# An antibody Fv against a DUF1203 domain-containing protein

The target was a DUF1203 domain-containing protein from Pseudomonadota, possibly one domain of a longer chain.

Target sequence: MGFQISALEVDQFSHLFGQDEEELARQGVRRMVVDDKPGVPCRVSLQDVEVGEQVLLVNFEHHSMPTPFRASHAIFIQEWASTAIVDENVVPEMFRSRLLSVRAFDSAGMMIDADVIDGESLESLIERMLENEPVEYLHIHNARPGCYVGLVERTG

Starting Fv: VH: QVQLVQSGAEVKKPGSSVKVSCKASGGTFIYSDVSWVRQAPGQGLEWMGGIDLNDGRTNYAQKFQGRVTITADESTSTAYMELSSLRSEDTAVYYCARYIIIDYDFETFTYEYSFIWGQGTTVTVSS VL: QSALTQPASVSASPGQSITISCTGTSSGVRRFLLISWYQQHPGKAPKLLIFDVNKRPSGVSHRFSGSKSGNTASLTISGLQAEDEADYYCSSLGSNFKWVFGTGTKVTVL

The two are predicted to dock like this:
């Protein structure tokens, strides 16, 4: 069985693009310049943003299901990013350089598995978790800061 | 075990409002919400909206947006649904239904659940 | 605008098995979240039979089972008995996180 990693759609954030700092601040959003490597992972492009480029820091509800696992976290979005199109069974490079927390949810939005893995080995954990029939989707987070990074679903 | 008891039947005139209560008794839980579902005579079940009892967040079906208000009083364990600007087609049985998550085990990732329906409240709208 | 379609009626003789389908439309339900089934006898409130595809609550007969494939969920009643004569509804959490109920199925025991 195959898997699909998905980015957040740019249209969820495009209303923020081009706003000045005061307008962004009223919405709880901050524009920042990337100043370190490895860069900041954009959840729309699924690419690390280069040093010197600008990103928006946004509080985003990445899990909206009606369960105790409803959750929000700060995430980075590169301004003017395009939504990544990821091929089936492909792991974007920005995942491979990180320690990741992977959380499996059933269709009720309850967490029924979780593990931490080096991003270089992410495929093996995805495949193992998706073999468990009750699992409906996975969320990938950066393990240390806890930020949401991406969605994984079974293809078919 | 959790039981839901709703307020009694109501007869209303067009243009007025009705407020139905749903009281929970018994049980403990880590998450719960209350939905309101109605059933017109001879018809199926129709979701109207709900409230998350943890944070008070509400969600309404588009058809009822602007006419329905769902609230909860934690001190009495009672949820309320108020439907305004009543019409004859609002004649129905109104149910509360409660979704409950209990006993989540963080080591085994297992949980128990319950989905309980109230007995229903008949609302008749006639002129 | 029901996004979940069920057959209007199903009938069978005692002891037989029946299956009730619940089908989402391509525009209404993308990933059948929290698919559940309810039994309703005339004049009574609905009762949960199957939670989240195939989970059977305590106290519900093992004759009731659920499954899902693609855009279709199914409720199977094996060993049909007279008390199974009732209306049956499915529900799902839609992609906009609003609940949708199926159109309902009347089961008649012949």
């Amino acid at each position: 069985m195959g898997f699909q990693i998905s980015a957040l759609e740019v249209d969820q954030f495009s209303h923020l693009f081009g706003q000045d700092e005061e307008e962004l601040a009223r919405q709880g959003v901050r524009r920042m310049v990337v100043d370190d490597k490895p860069g900041v992972p954009c959840r729309v492009s699924l690419q690390d943003v280069e040093v010197g480029e600008q990103v928006l820091l946004v509080n985003f509800e990445h899990h909206s299901m009606p369960t105790p696992f409803r959750a929000s976290h700060a995430i980075f979005i590169q301004e003017w990013a395009s939504t990544a199109i990821v091929d089936e069974n492909v792991v974007p490079e920005m995942f491979r350089s990180r320690l990741l927390s992977v959380r499996a949810f059933d269709s009720a939005g309850m967490m029924i598995d979780a593990d931490v893995i080096d991003g270089e080995s992410l495929e093996s954990l995805i495949e193992r978790m998706l073999e468990n029939e009750p699992v409906e989707y996975l969320h990938i987070h950066n393990a240390r800061p806890g930020c949401y990074v991406g969605l994984v679903e079974r293809t078919g | 075990q959790v039981q839901l008891v709703q307020s009694g039947a109501e007869v209303k005139k067009p243009g007025s409002s009705v407020k139905v209560s749903c009281k929970a008794s018994g049980g403990t839980f880590i998450y719960s919400d209350v939905s309101w579902v109605r059933q017109a005579p001879g018809q199926g079940l129709e979701w109207m909206g709900g409230i998350d009892l943890n944070d008070g967040r509400t969600n309404y079906a588009q058809k009822f947006q602007g006419r329905v208000t769902i609230t909860a009083d934690e001190s009495t364990s009672t949820a309320y649904m108020e439907l305004s600007s009543l019409r004859s087609e609002d004649t129905a049985v109104y149910y509360c239904a409660r979704y409950i998550i209990i006993d989540y085990d963080f080591e085994t990732f297992t949980y128990e659940y319950s989905f309980i329906w109230g007995q229903g409240t008949t609302v008749t709208v006639s002129s | 605008q029901s996004a979940l379609t069920q057959p209007a009626s199903v009938s069978a003789s005692p002891g037989q098995s029946i299956t009730i389908s619940c089908t989402g439309t391509s525009s209404g339900v993308r990933r059948f979240l929290l698919i559940s089934w309810y039994q309703q006898h005339p004049g009574k409130a609905p009762k949960l039979l199957i939670f989240d595809v195939n989970k059977r609550p305590s106290g519900v007969s093992h004759r009731f089972s659920g499954s899902k494939s693609g855009n279709t969920a199914s409720l199977t009643i094996s060993g049909l008995q007279a008390e199974d004569e009732a209306d049956y509804y499915c529900s799902s959490l839609g992609s906009n996180f609003k609940w949708v109920f199926g159109t309902g199925t009347k089961v008649t025991v012949l």

All structures and binding changes described here were predicted by computation, and none was measured. Antibody residues carry H: or L: for the heavy or light chain, numbered sequentially along each, while target residues have no prefix.

The starting design sat across two stretches of the target. Along the S64–R70 loop, L:F97 and L:L93 covered M65, H:Y31 lay against P66, T67 and P68, and H:D52 and H:D55 formed salt bridges with R70. Along D106–A114, the light chain held S107 while CDR-H3 covered M110 and the following strand. Each new design was built on, and compared with, the best one so far, called the template.

## The light chain at S107 and A108

The first design carried L:L34P/L:V53E. The backbone of L:L34, in CDR-L1, had hydrogen-bonded to S107 while its side chain rested on A108, and L:V53 in CDR-L2 had only grazed S107. The pair ranked far worse, and the complex could not be modelled reliably. Proline lacks a backbone NH and may have disrupted the pairing with S107, although a new glutamate near an acidic part of the target could also have hurt.

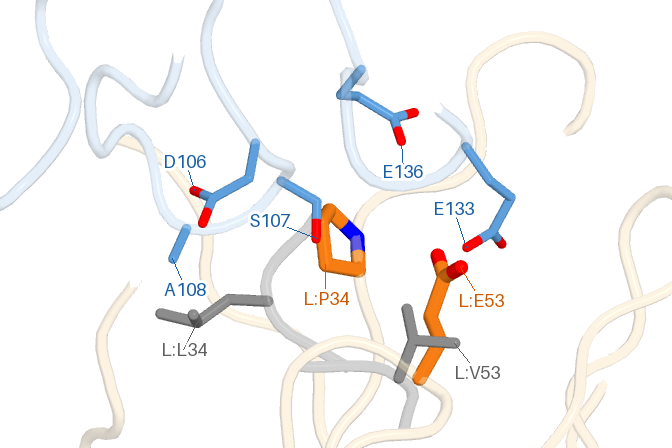
L:L34P/L:V53E laid onto the earlier pose near target D106, S107, A108 and E136, with old side chains gray, new ones orange and target residues blue. Each close-up shows one of several predicted models, with close polar atoms joined by dashes; the description keeps to bonds found in a majority of the models.

H:Y99F/L:L34S replaced the same leucine beside S107 and A108, along with a CDR-H3 tyrosine that had brushed P66 and A108. This design outperformed the start by a wide margin in silico and became the template. L:S34 kept the backbone hydrogen bonds and added one from its hydroxyl to the S107 backbone, and L:D52 gained one to the backbone of A108. H:F99 only skimmed P66, and H:I30 left P68. A small polar residue probably let the light chain fit this loop more closely, though neither substitution was tested alone.

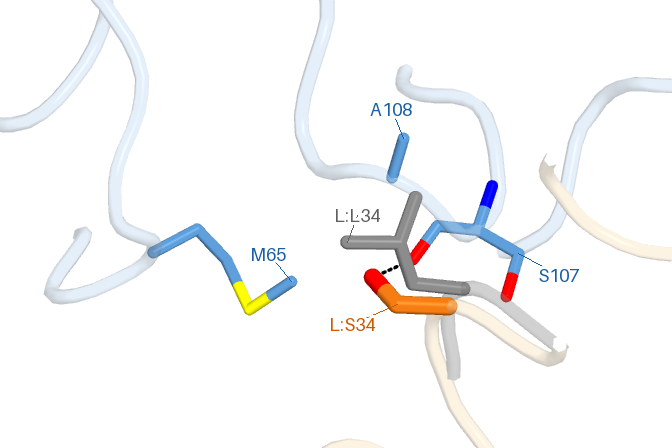
L:L34S beside target M65, S107 and A108.

L:R30G/L:S34L removed a CDR-L1 arginine with no lasting target contact and returned leucine in place of the serine bonded to S107. It was predicted to weaken binding. The leucine leaned on A108 without hydrogen-bonding to S107, L:F51 lost its packing against A108, and L:D52 lost its bond to that residue's backbone. These losses suggested crowding by leucine, but glycine might also have loosened CDR-L1.

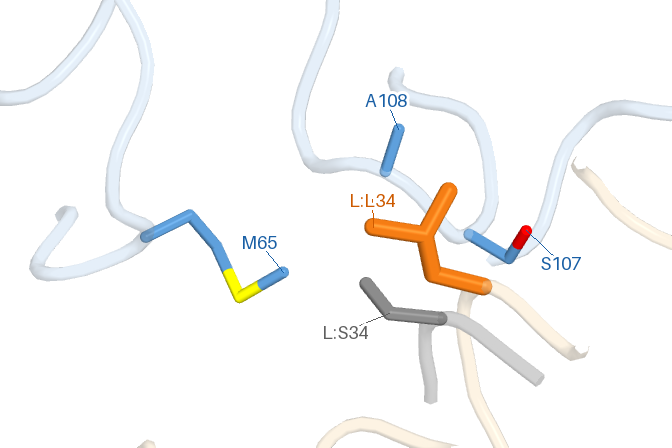
L:S34L with target M65, S107 and A108.

## The I112–A114 strand and the surface around M65

In H:F109Y/L:F97M, two phenylalanines changed: one in CDR-H3 that had lain along M111 to A114, and one in CDR-L3 that had covered S64 and M65. The design ranked far below the template. H:Y109 kept the strand but lost M111, while L:M97 moved to P66. L:S95 and L:N96 picked up S64, but L:L93 left M65 and L:L33 left E136. The new contacts apparently did not repay the disturbed packing, and either substitution could have been responsible.

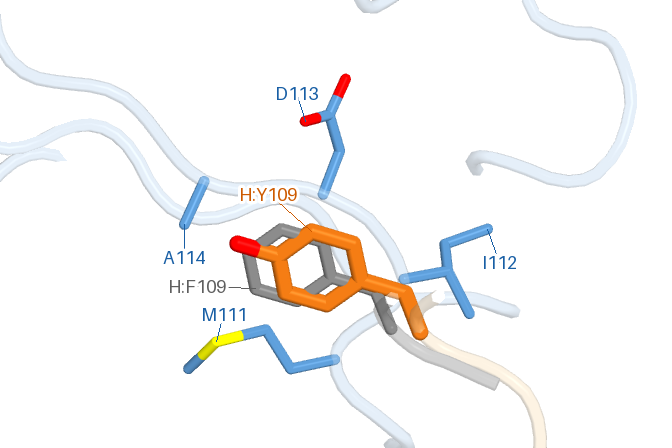
H:F109Y against target M111, I112, D113 and A114.

L:L33F/L:S34L altered adjacent CDR-L1 residues, a leucine nestled among M65, S107 and E136 and the serine paired with S107. Predicted binding fell sharply. L:F33 retained only S107, and L:L34 again traded hydrogen bonds for contact with A108, from which L:D52 withdrew. A rigid ring may have fitted poorly where the branched leucine had reached three residues, adding to the likely cost of losing serine.

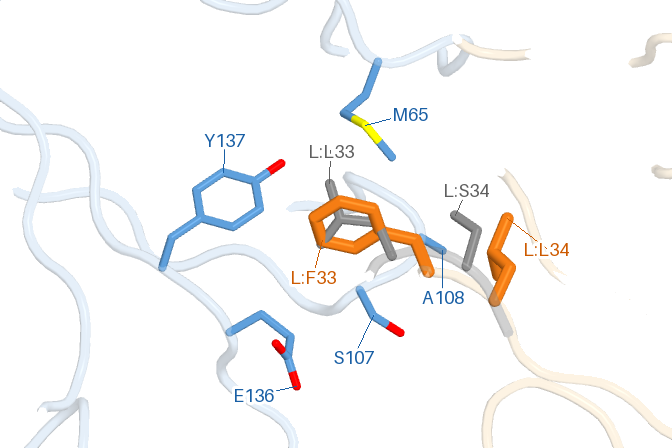
L:L33F/L:S34L among target M65, S107, A108, E136 and Y137.

## The heavy chain at P66–R70 and M110

H:Y31R/H:D52R put arginines into CDR-H1 and CDR-H2. In the template, H:Y31 had lain over P66 to P68 and hydrogen-bonded to the P66 backbone, while H:D52 had paired with R70. This design underperformed badly in silico. H:R31 found no stable partner, and H:R52 bridged to E61 but pressed against the like-charged R70. Although H:D33 and H:N54 engaged R70, the salt bridges from H:D55 to R70 and H:R57 to E61 disappeared. Both the missing ring and the rearranged charges were plausible causes.

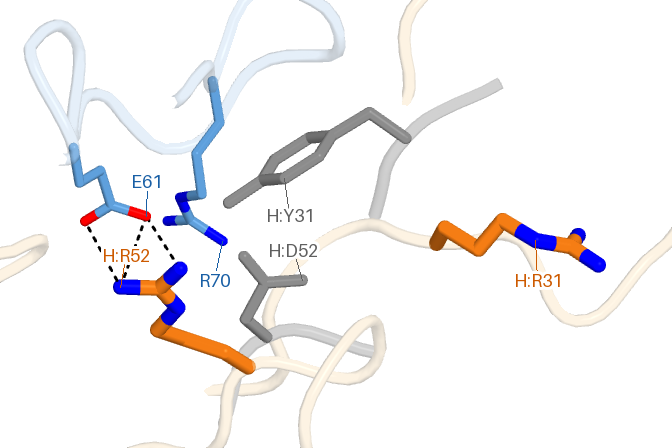
H:Y31R/H:D52R near target E61 and R70, with the old binder laid onto the new pose.

H:Y31I/H:Y111H exchanged the tyrosine on P66 to P68 and another, in CDR-H3, that had hydrogen-bonded to D106 and touched M110. It ranked far worse and yielded no dependable binding geometry. Isoleucine offers neither a flat face for prolines nor a hydroxyl, and the shorter histidine may have fallen short of D106.

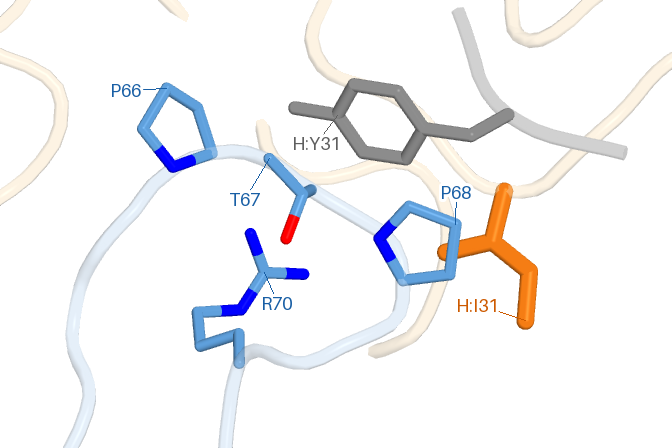
H:Y31I beside target P66, T67, P68 and R70.

Next came H:F106I/L:R30W. H:F106 in CDR-H3 had rested against F69, whereas L:R30 had no consistent partner on the target. Binding was predicted to weaken greatly, and the antibody's placement became uncertain. Loss of contact between the two aromatic rings was one possible reason, and disturbance of CDR-L1 by the bulky tryptophan was another.

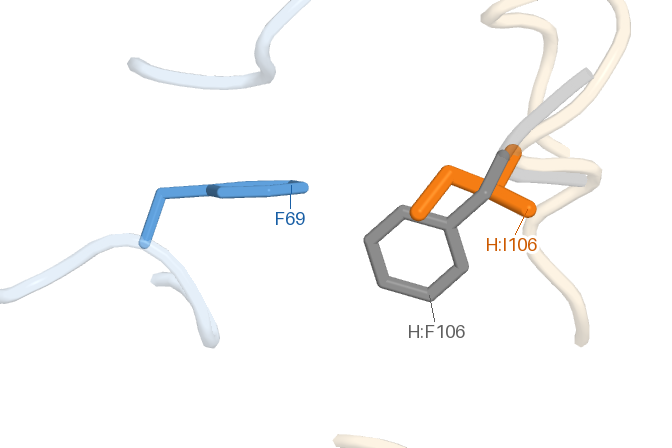
H:F106I next to target F69.

H:Y104F/L:F97I changed a CDR-H3 tyrosine that had touched F69 and M110 and hydrogen-bonded to the M111 backbone, together with the ring over S64 and M65. The result ranked far behind the template, with no trustworthy model of the complex. Phenylalanine could not supply the hydroxyl for that bond, but poorer coverage of M65 by isoleucine might have mattered as much.

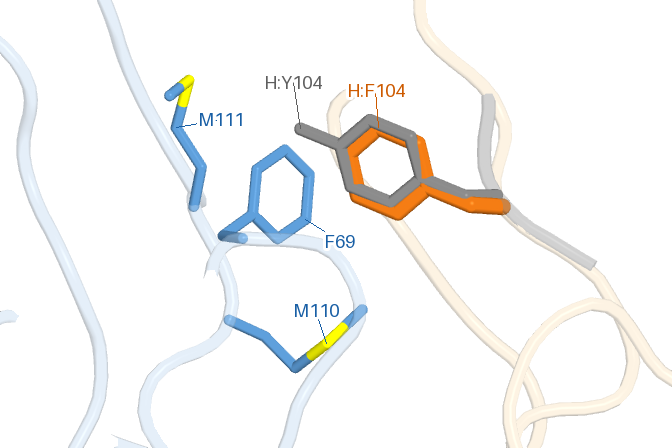
H:Y104F with target F69, M110 and M111.

H:Y31G/H:F106Y removed the side chain spanning P66 to P68 and added a hydroxyl to the ring against F69. It underperformed heavily in silico, and its contacts could not be assigned with confidence. Glycine probably left the prolines uncovered, although the effect of H:F106Y could not be separated out.

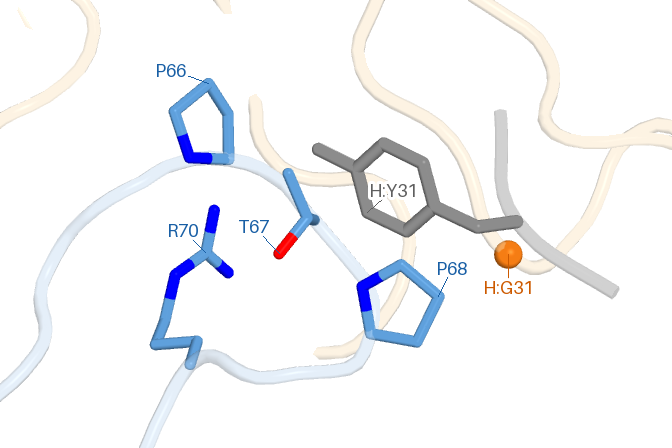
H:Y31G near target P66, T67, P68 and R70.

H:I101A/H:F106V shortened two CDR-H3 side chains, the isoleucine between P68 and M110 and the phenylalanine on F69. A large loss of binding was predicted, and no clear pose emerged. The smaller residues may have left too much of this hydrophobic patch unfilled.

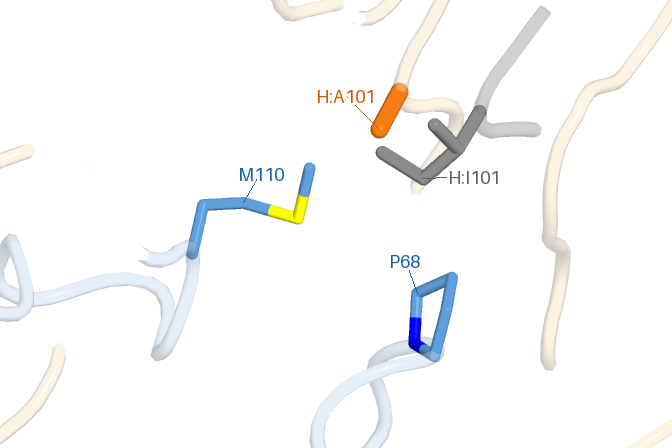
H:I101A with target P68 and M110.

H:I101Y/L:L93V instead enlarged the residue between P68 and M110, and trimmed a CDR-L3 leucine that had touched M65 and P66. This too ranked far worse, without a reliable placement. The two replacements of H:I101 were consistent with a space sized for isoleucine, but each came with a second substitution that could explain the result.

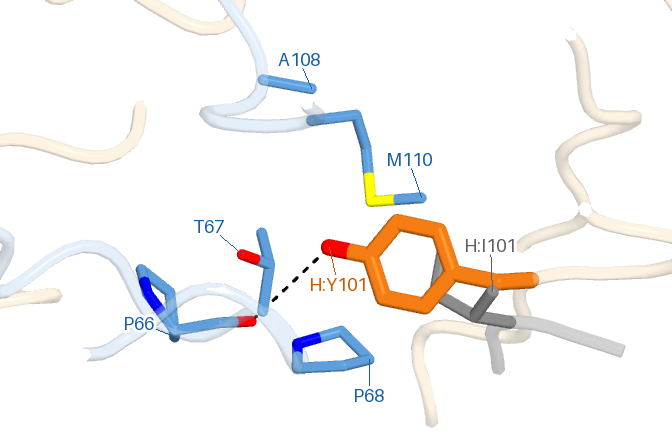
H:I101Y among target P66, T67, P68, A108 and M110.

## The polar contacts at S107 and R70

L:S34L/L:G94T replaced the serine bonded to S107 and a CDR-L3 glycine that had made no persistent target contact. The design ranked worse, so H:Y99F/L:L34S remained the template. Leucine again touched A108, while the hydrogen bonds to S107 and several contacts of L:F51 and L:D52 vanished. Three designs now pointed to a preference for serine. Leucine had allowed the backbone pairing in the starting design, however, so it seemed to make that fit less favorable without forbidding it.

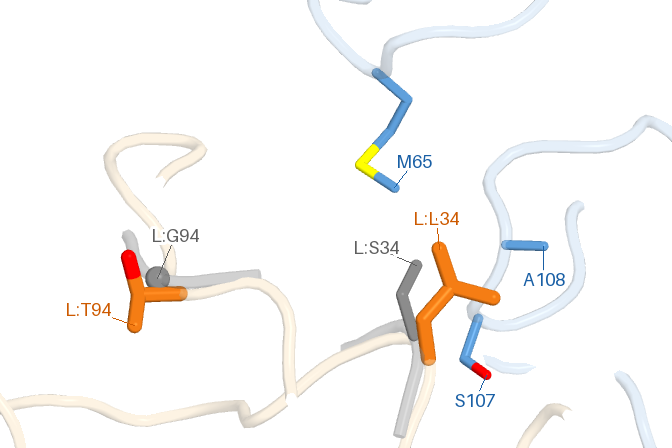
L:S34L/L:G94T with target M65, S107 and A108.

H:D52T/L:G94T combined the same glycine substitution with a change to the CDR-H2 aspartate that had bridged to R70. It was predicted to strengthen binding and became the template. H:T52 hydrogen-bonded to R70, H:D55 lost its salt bridge there, and L:T94 made no steady contact. A neutral partner for R70 appeared sufficient, but the contacts did not explain the gain, and neither substitution could be credited alone.

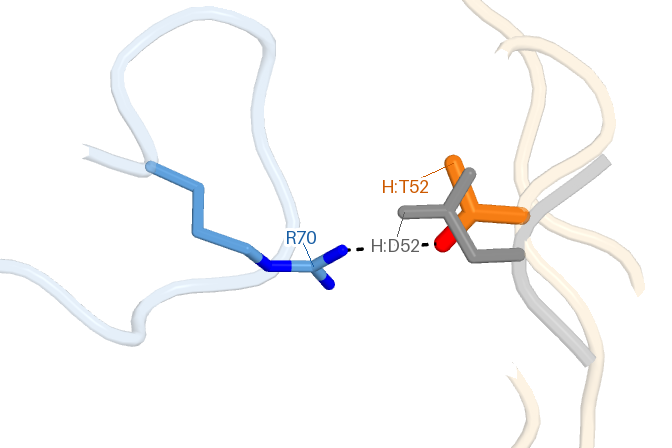
H:D52T beside target R70.

## The whole interface

The best design overall was H:D52T/H:Y99F/L:L34S/L:G94T, which ranked far better than the start and had a confidently modelled interface.

Final Fv: VH: QVQLVQSGAEVKKPGSSVKVSCKASGGTFIYSDVSWVRQAPGQGLEWMGGITLNDGRTNYAQKFQGRVTITADESTSTAYMELSSLRSEDTAVYYCARFIIIDYDFETFTYEYSFIWGQGTTVTVSS VL: QSALTQPASVSASPGQSITISCTGTSSGVRRFLSISWYQQHPGKAPKLLIFDVNKRPSGVSHRFSGSKSGNTASLTISGLQAEDEADYYCSSLTSNFKWVFGTGTKVTVL

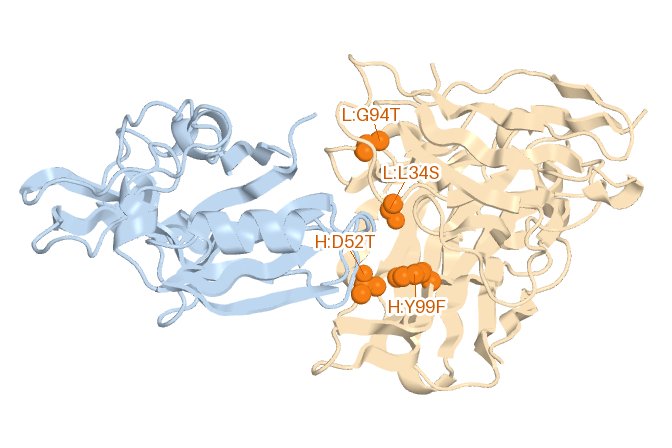
The final complex, with the target pale blue, the binder pale orange and side chains that differ from the start as orange spheres.

The predictions favored aromatic and branched hydrophobic side chains over the target's nonpolar surface. L:L33, L:L93 and L:F97 surrounded M65, H:Y31 covered P66 to P68, H:I101 sat between P68 and M110, and H:F109 lay along the strand. H:Y104 and H:Y111 combined packing on M110 with hydrogen bonds to M111 and D106, respectively. H:F106 was not among the final contacts, yet every design replacing it ranked far worse.

At the polar sites, the predictions favored a small serine at L:34, although only its backbone pairing with S107 persisted in the final model, and they accepted threonine at H:52 opposite R70. L:D52 hydrogen-bonded to S107 and A108. Basic residues met the target's acids: H:R57 with E61, L:K55 with D106, L:K68 with E136 and L:R31 with E153.

They disfavored designs with proline or leucine at L:34, arginines at H:31 and H:52, resized hydrophobic contacts, or replacements for the three hydrogen-bonding tyrosines. Because substitutions always came in pairs, each single-position preference remains an inference.